Side-chain swaps in an antibody against HPr

The target was the phosphocarrier protein HPr from Bacillota.

Target sequence: MTQRTVTIKTSLDARQAAYFVQTASKFNSEIQVSVEDKKINAKSIMGTIALNMKEGQTATIFADGADEALAVEELAAVLC

Starting antibody Fv, numbered sequentially along each chain: VH: EVQLVESGGGLVQPGGSLRLSCAASGFTVSNYPMHWVRQAPGKGLEWVAEFDPNDGKTYYADSVKGRFTISADTSKNTAYLQMNSLRAEDTAVYYCARENLGYGGSGILIGFDYWGQGTLVTVSS VL: DIQMTQSPSSLSASVGDRVTITCRASQSVRTVLAWYQQKPGKAPKLLIYSASTLQSGVPSRFSGSRSGTDFTLTISSLQPEDFATYYCQQQLFVPLTFGQGTKVEIK

Co-folded model of the target and the binder:
């Protein structure tokens, strides 16, 4: 299991969130994202929208699987 | 099965108003951002407006901002474009399109997967 | 606003030719780009989304690719029904801008 914390550079609207979920869905790992007190499945569009990720917030990406390191790296790049 | 049908186009004088309708069937407009795209005679496609059903926000091209208003009525499964202060350069075929962001499942950016057949708006004295 | 610059504006080709149309974004749109086909008097039809994924029902002679901000639509062997105008559209940032179009005509 691997995790990475990043500062969100640009607030995610619905299509930015859809791009994040599409990116997460490429990986076989189980992936979660945490912002403040909320933790959701990164492969869920409605969960990701519900995080309401805003510029300047801190997000932590958790990945568990064979491709966990690449997943965390790519998803961090989407957010920053 | 998915179908979009535009209506409300016609001839109008400069400064006039028209309301376009986009009746949807085979899906619910509450699950898809709805868009208007126009095409002037012999010209390319121009994005005009978006209604996002997730938060009710609207977005407009600079060329129509302040004059056009997009809305949707989920009880009628219909999107609308209210066009005010019309100008000759607004003359175009107006298409409605739905955007598929995968709101009902995993997020898949498919874009504008279904379009209506268009309705012609002519702005002329 | 993101400008989408298509080239060429038009081309003439024969049935069986390989046709390539390019689209350049003025800044990164990642992979969030669609290609549409439009025939005279008809609504646009989605061909490709996410730069390279074929929409259901689209013939496999159509393909899309991306290199940075450069996107390419390829028709591997042009068919009579492929004479149309093609548009790219970036779908990541509002306004969701289109390229100016490429008309593909019979030679």
């Amino acid at each position: 299991m691997t995790q990475r914390t990043v500062t969100i550079k640009t607030s995610l609207d619905a299509r930015q969130a859809a791009y994040f979920v599409q990116t997460a869905s490429k990986f076989n790992s189980e992936i979660q994202v945490s912002v403040e007190d909320k933790k959701i499945n990164a492969k869920s569009i409605m969960g990701t929208i519900a995080l309401n990720m805003k510029e300047g917030q801190t997000a932590t990406i958790f990945a568990d699987g064979a491709d966990e390191a690449l997943a965390v790296e790519e998803l961090a790049a989407v957010l920053c | 099965e998915v179908q979009l049908v535009e209506s409300g186009g016609g001839l109008v004088q400069p400064g006039g108003s028209l309301r376009l309708s986009c009746a949807a069937s085979g899906f619910t407009v509450s699950n898809y951002p709805m868009h208007w795209v126009r095409q002037a005679p012999g010209k390319g496609l121009e994005w005009v407006a978006e209604f996002d059903p997730n938060d009710g926000k609207t977005y407009y091209a600079d060329s129509v901002k302040g004059r056009f208003t997009i809305s949707a009525d989920t009880s009628k499964n219909t999107a609308y474009l209210q066009m005010n202060s019309l100008r000759a350069e607004d003359t175009a075929v107006y298409y409605c399109a739905r955007e598929n962001l995968g709101y009902g499942g995993s997020g898949i950016l498919i874009g504008f997967d279904y379009w209506g057949q268009g309705t012609l708006v002519t702005v002329s004295s | 606003d993101i400008q989408m610059t298509q080239s060429p504006s038009s081309l003439s080709a024969s049935v069986g030719d390989r046709v390539t149309i390019t689209c350049r974004a003025s800044q990164s749109v990642r992979t969030v780009l669609a290609w549409y086909q439009q025939k005279p008097g008809k609504a646009p039809k989605l061909l490709i989304y996410s730069a390279s994924t074929l929409q259901s029902g689209v013939p496999s002679r159509f393909s899309g690719s991306r290199s940075g901000t450069d996107f390419t639509l390829t028709i591997s062997s042009l068919q009579p029904e492929d004479f149309a105008t093609y548009y790219c559209q970036q779908q990541l940032f509002v306004p969701l801008t289109f390229g100016q179009g490429t008309k593909v005509e019979i030679k």

Every structure here, and every gain, loss or tie in binding, was computed rather than measured.

The first variant combined heavy-chain H35N with light-chain T31I and L96F. H35 had grazed the target's R15, T31 had grazed its Y19, and L96 had rested against R15. With these swaps present, the predicted hold on HPr loosened sharply. No reliable pose emerged, and no single swap could be blamed. The starting design remained the incumbent, the best so far.

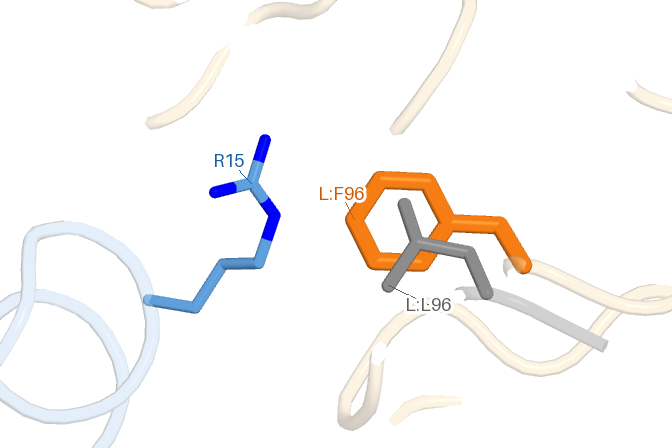
Light-chain L96F beside target R15, with the old side chain gray, the new one orange and target residues blue. Only one of the repeated predictions is pictured each time, with dashes for its possible hydrogen bonds; some don't hold up in repeat predictions, and the text doesn't count them.

Next came heavy-chain G105R with light-chain L92P and L96M. G105 had brushed target I45, L92 had lain against Q16 and hydrogen-bonded to it through the backbone, and L96 had contacted R15. This variant was predicted to be a far weaker binder than the incumbent. Its placement was uncertain. Proline restricts the backbone and may have disturbed the loop, though either companion swap could have been responsible.

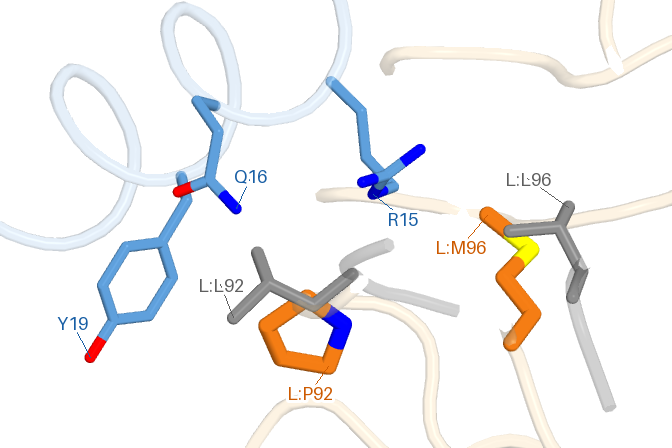
Light-chain L92P and L96M with target R15, Q16 and Y19.

Heavy-chain E50W replaced a glutamate that formed a salt bridge with target R15. Predicted affinity fell, and the model could not settle on a pose. Tryptophan is bulky and uncharged, so it probably removed a useful partner for the arginine while crowding the site.

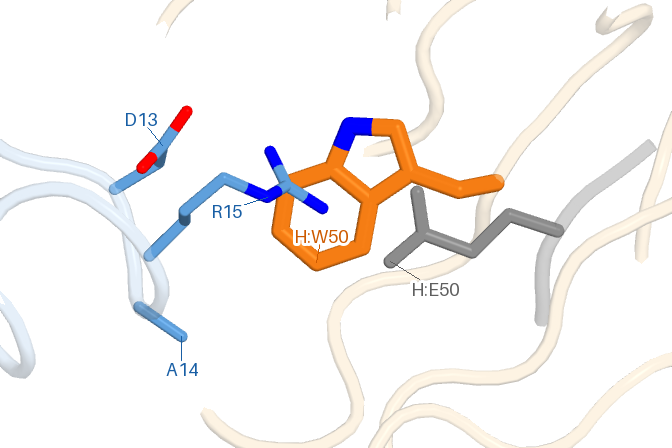
Heavy-chain E50W with target D13, A14 and R15.

Light-chain Q91Y changed a CDR-L3 glutamine that only skimmed target R15. The swap rendered the binder stickier in the prediction, and it became the incumbent. Y91 hydrogen-bonded to R15 through its backbone. Since that bond did not use the ring, tyrosine may have helped indirectly, by supporting the loop's shape.

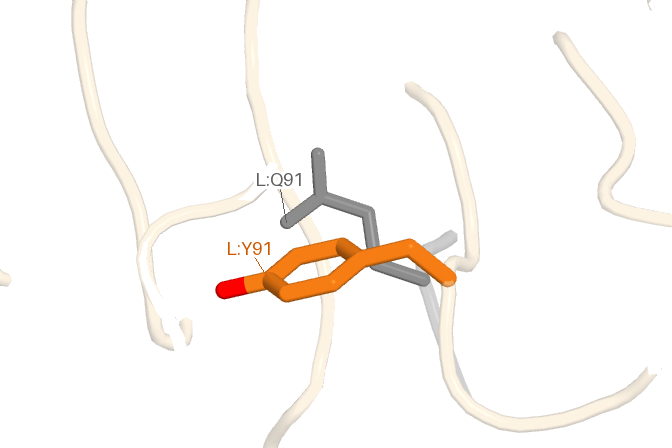
Light-chain Q91Y, with no target residue near enough to be drawn.

Light-chain V32Y altered a CDR-L1 valine that sat against target Y19. With tyrosine there, the modelled grip was much looser, and no trustworthy pose was found. Plausibly, the space beside Y19 suited a compact side chain and could not take another ring.

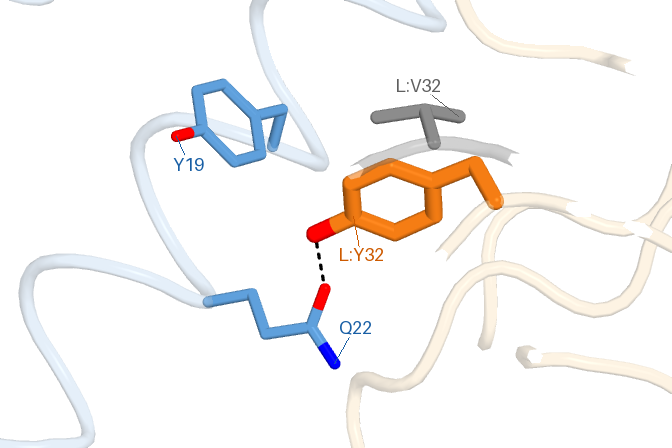
Light-chain V32Y with target Y19 and Q22.

Light-chain L92H replaced the leucine lying against target Q16. The variant was a weaker predicted binder than the incumbent. H92 made a backbone hydrogen bond to Q16 and leaned on Y19, while heavy-chain N54 reached target I49 and heavy-chain Y103 lost target M46. Giving up the packing on Q16 and M46 may have cost more than the new contacts returned.

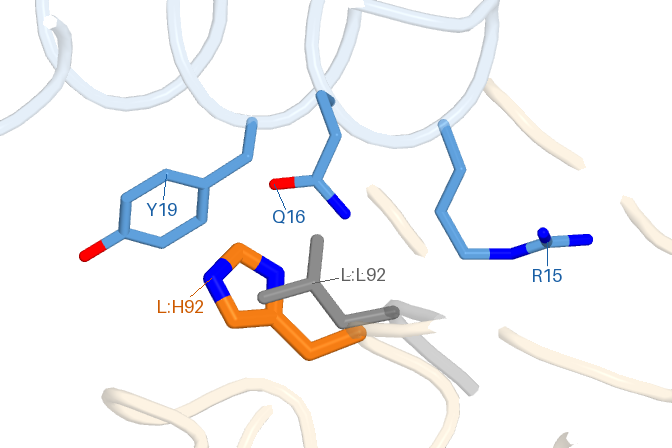
Light-chain L92H with target R15, Q16 and Y19.

Heavy-chain D52S and G102I were tried with light-chain L92R. D52 and G102 had only glancing contact with target A14 and I45, respectively, and L92 rested on Q16. Computed affinity dropped steeply, leaving no dependable pose. An arginine near target R15 could have been repelled, or isoleucine could have strained the loop where glycine had been, but the effects were inseparable.

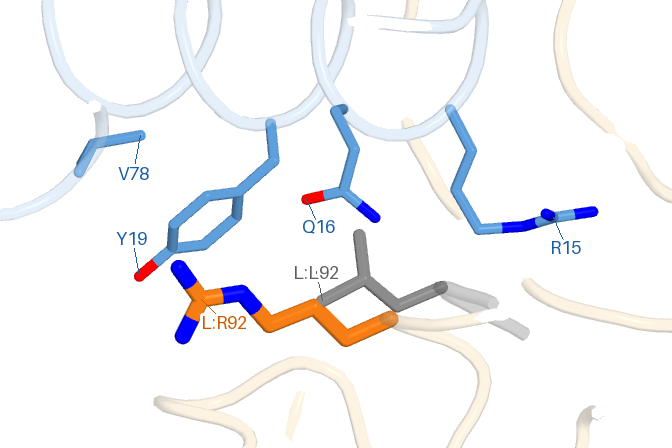
Light-chain L92R with target R15, Q16, Y19 and V78.

Light-chain Y91D revisited the tyrosine whose backbone bonded to target R15. Aspartate made the binder less sticky in the model. Yet D91 kept that bond and added a salt bridge to R15, while heavy-chain N54 met target I49 and light-chain S50 hydrogen-bonded to target Q22. These contacts did not explain the decline. Perhaps the ring's bulk mattered, or another acid near R15 cost too much to strip of water.

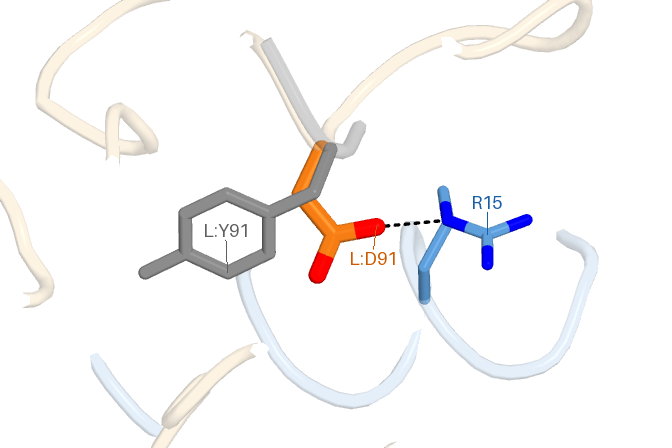
Light-chain Y91D beside target R15.

Heavy-chain E99L exchanged a CDR-H3 glutamate that was salt-bridged to target R15. With leucine in place, the predicted hold tightened, and this became the incumbent. L99 lay against R15. Heavy-chain I108 picked up packing and a backbone hydrogen bond with target Q22, and heavy-chain N54 touched I49. The backbone bonds from heavy-chain L109 to Q22 and light-chain Y91 to R15 disappeared. Arginine has a hydrocarbon stem, and with heavy-chain E50 available to balance its charge, nonpolar cover may have been worth more than another acid.

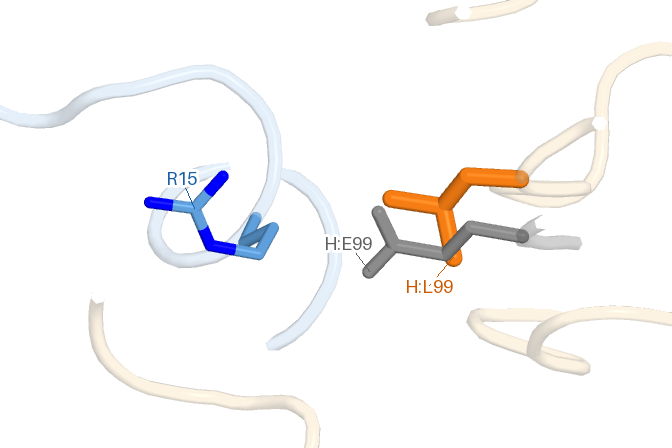
Heavy-chain E99L beside target R15.

Heavy-chain S106L and I108L arrived with light-chain V94I. S106 had no lasting target contact, I108 pressed on V21 and Q22 and bonded to Q22 through its backbone, and V94 grazed R15. The variant was predicted to bind far more weakly than the incumbent. L106 still made no stable contact and I94 settled against R15, but L108 merely brushed Q22. Losing the fit of I108 was a plausible cause, though that swap was never tested alone.

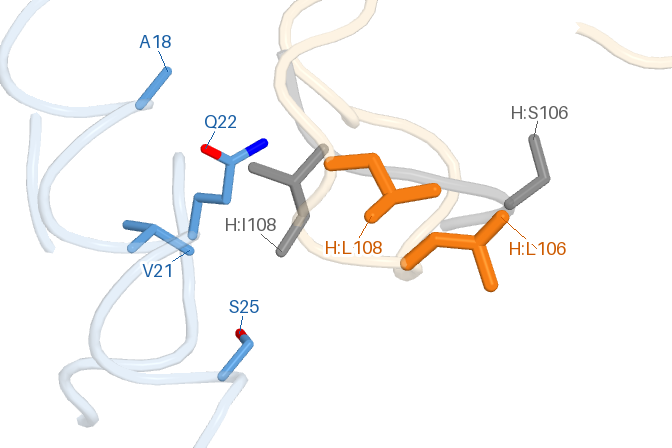
Heavy-chain I108L and S106L with target A18, V21, Q22 and S25.

Light-chain F93H changed a phenylalanine that by then only skimmed target R15 and Q16. Predicted affinity was essentially unchanged, and the incumbent stayed. H93 hydrogen-bonded to Q16, a gain that may simply have offset the water contacts both polar groups gave up.

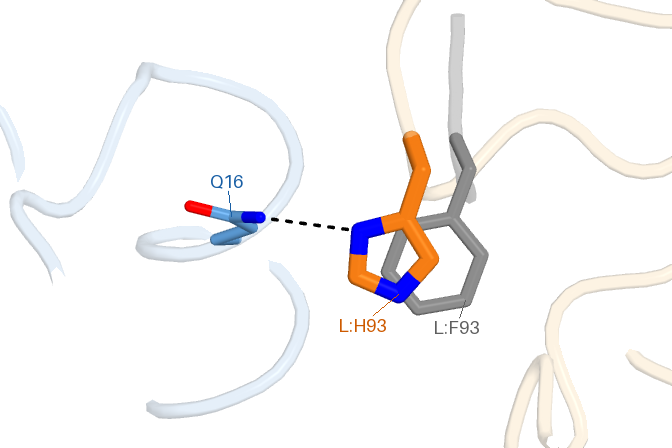
Light-chain F93H beside target Q16.

Heavy-chain L99V shortened the leucine resting on target R15. This left the binder less sticky by the model's estimate. V99 had no persistent target contact, heavy-chain I108 let go of Q22, and heavy-chain N54 left I49. Heavy-chain L109 regained its bond to Q22, and light-chain R30 bonded to the backbone of target A77 and V78. Position 99 apparently needed enough length to reach R15 as well as nonpolar character.

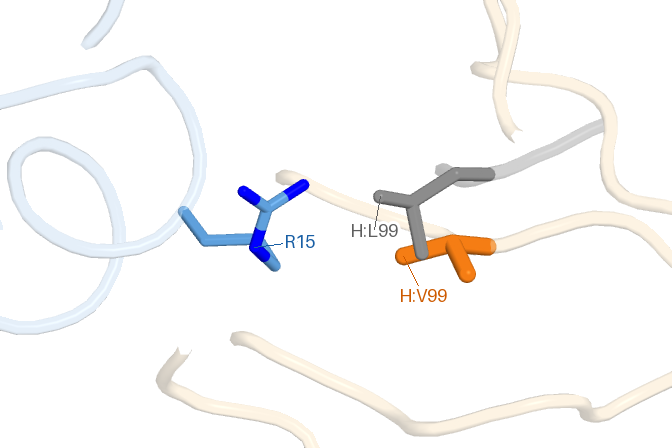
Heavy-chain L99V beside target R15.

Heavy-chain L109I changed the branching of a residue seated on target A18 and Y19. With isoleucine present, the computed hold loosened greatly. I109 kept both contacts and made a backbone hydrogen bond to Q22, and light-chain V94 met R15. However, heavy-chain Y103 lost M46 and heavy-chain I108 lost its bond to Q22. Branching nearer the backbone may have shifted CDR-H3, though the contacts hardly accounted for so large a drop.

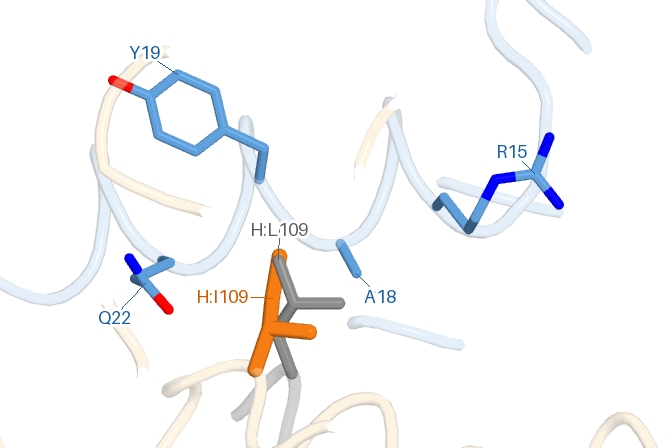
Heavy-chain L109I with target R15, A18, Y19 and Q22.

Light-chain L96K replaced the leucine that lay against target R15. This variant was a far weaker predicted binder than the incumbent and had no convincing pose. Lysine probably put positive charge against positive charge. The earlier phenylalanine and methionine variants also fared badly, so shape might have mattered too, but both carried other swaps.

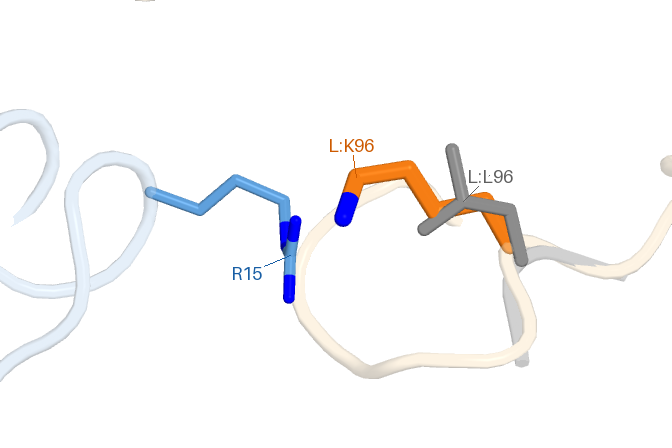
Light-chain L96K beside target R15, with the variant laid onto the earlier design's pose.

Heavy-chain T28S, P33Q and L101I were made together. T28 and P33 had no regular target contact, while L101 touched A14, R15, A18 and I45. Predicted affinity improved, and the variant became the incumbent. S28 stayed off the target, Q33 hydrogen-bonded to R15, and I101 kept its contacts apart from I45. Heavy-chain I108 gained A18 but lost its bond to Q22, heavy-chain N54 left I49, and light-chain R30 bonded to the backbone of A77 and V78. A neutral polar partner may have suited R15, but no swap could be credited individually.

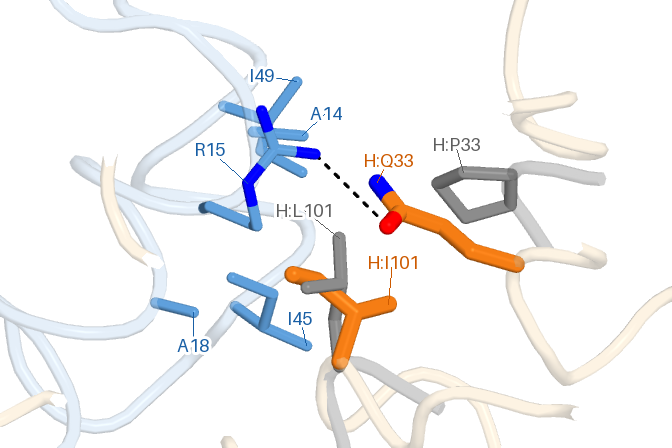
Heavy-chain L101I and P33Q with target A14, R15, A18, I45 and I49.

That variant was the best overall, carrying heavy-chain T28S, P33Q, E99L and L101I and light-chain Q91Y. It was predicted to bind far better than the starting design, with a confidently modelled interface.

Final sequence: VH: EVQLVESGGGLVQPGGSLRLSCAASGFSVSNYQMHWVRQAPGKGLEWVAEFDPNDGKTYYADSVKGRFTISADTSKNTAYLQMNSLRAEDTAVYYCARLNIGYGGSGILIGFDYWGQGTLVTVSS VL: DIQMTQSPSSLSASVGDRVTITCRASQSVRTVLAWYQQKPGKAPKLLIYSASTLQSGVPSRFSGSRSGTDFTLTISSLQPEDFATYYCQQYLFVPLTFGQGTKVEIK

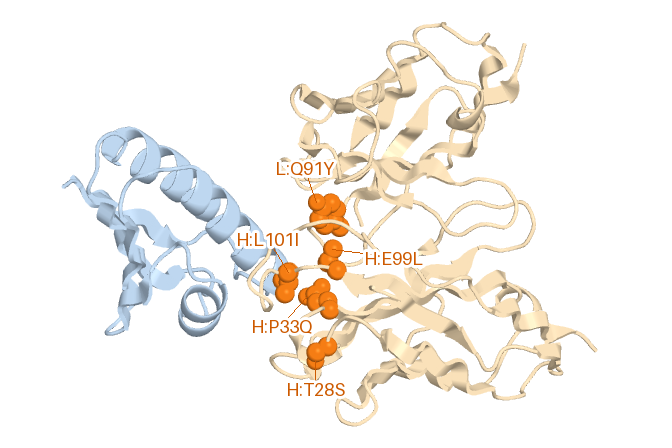
The whole final complex, with HPr pale blue, the binder pale orange and side chains that differ from the start as orange spheres.

Above all, the predictions favored a mixed pocket for target R15: an acid at heavy-chain 50, a nonpolar side chain of leucine's length at heavy-chain 99, and tyrosine over glutamine or aspartate at light-chain 91. The best design also offered R15 a hydrogen bond from heavy-chain Q33 and kept leucine at light-chain 96.

Along the helix bearing A14, A18, Y19, V21 and Q22, the predictions favored closely fitted aliphatic residues, with heavy-chain I101, I108 and L109 and light-chain V32 supplying the packing. Heavy-chain Y103 covered the hydrophobic patch of I45, M46 and I49, and light-chain R30 reached the backbone of A77 and V78, though neither was varied. Beside target Q16, leucine was preferred at light-chain 92, while 93 accepted phenylalanine or histidine.

The predictions argued against lysine next to R15, large rings at heavy-chain 50 or light-chain 32, and treating leucine and isoleucine as interchangeable at heavy-chain 109. Nor did they reward every added hydrogen bond or salt bridge: against this target, a side chain's fit seemed to matter as much as its charge.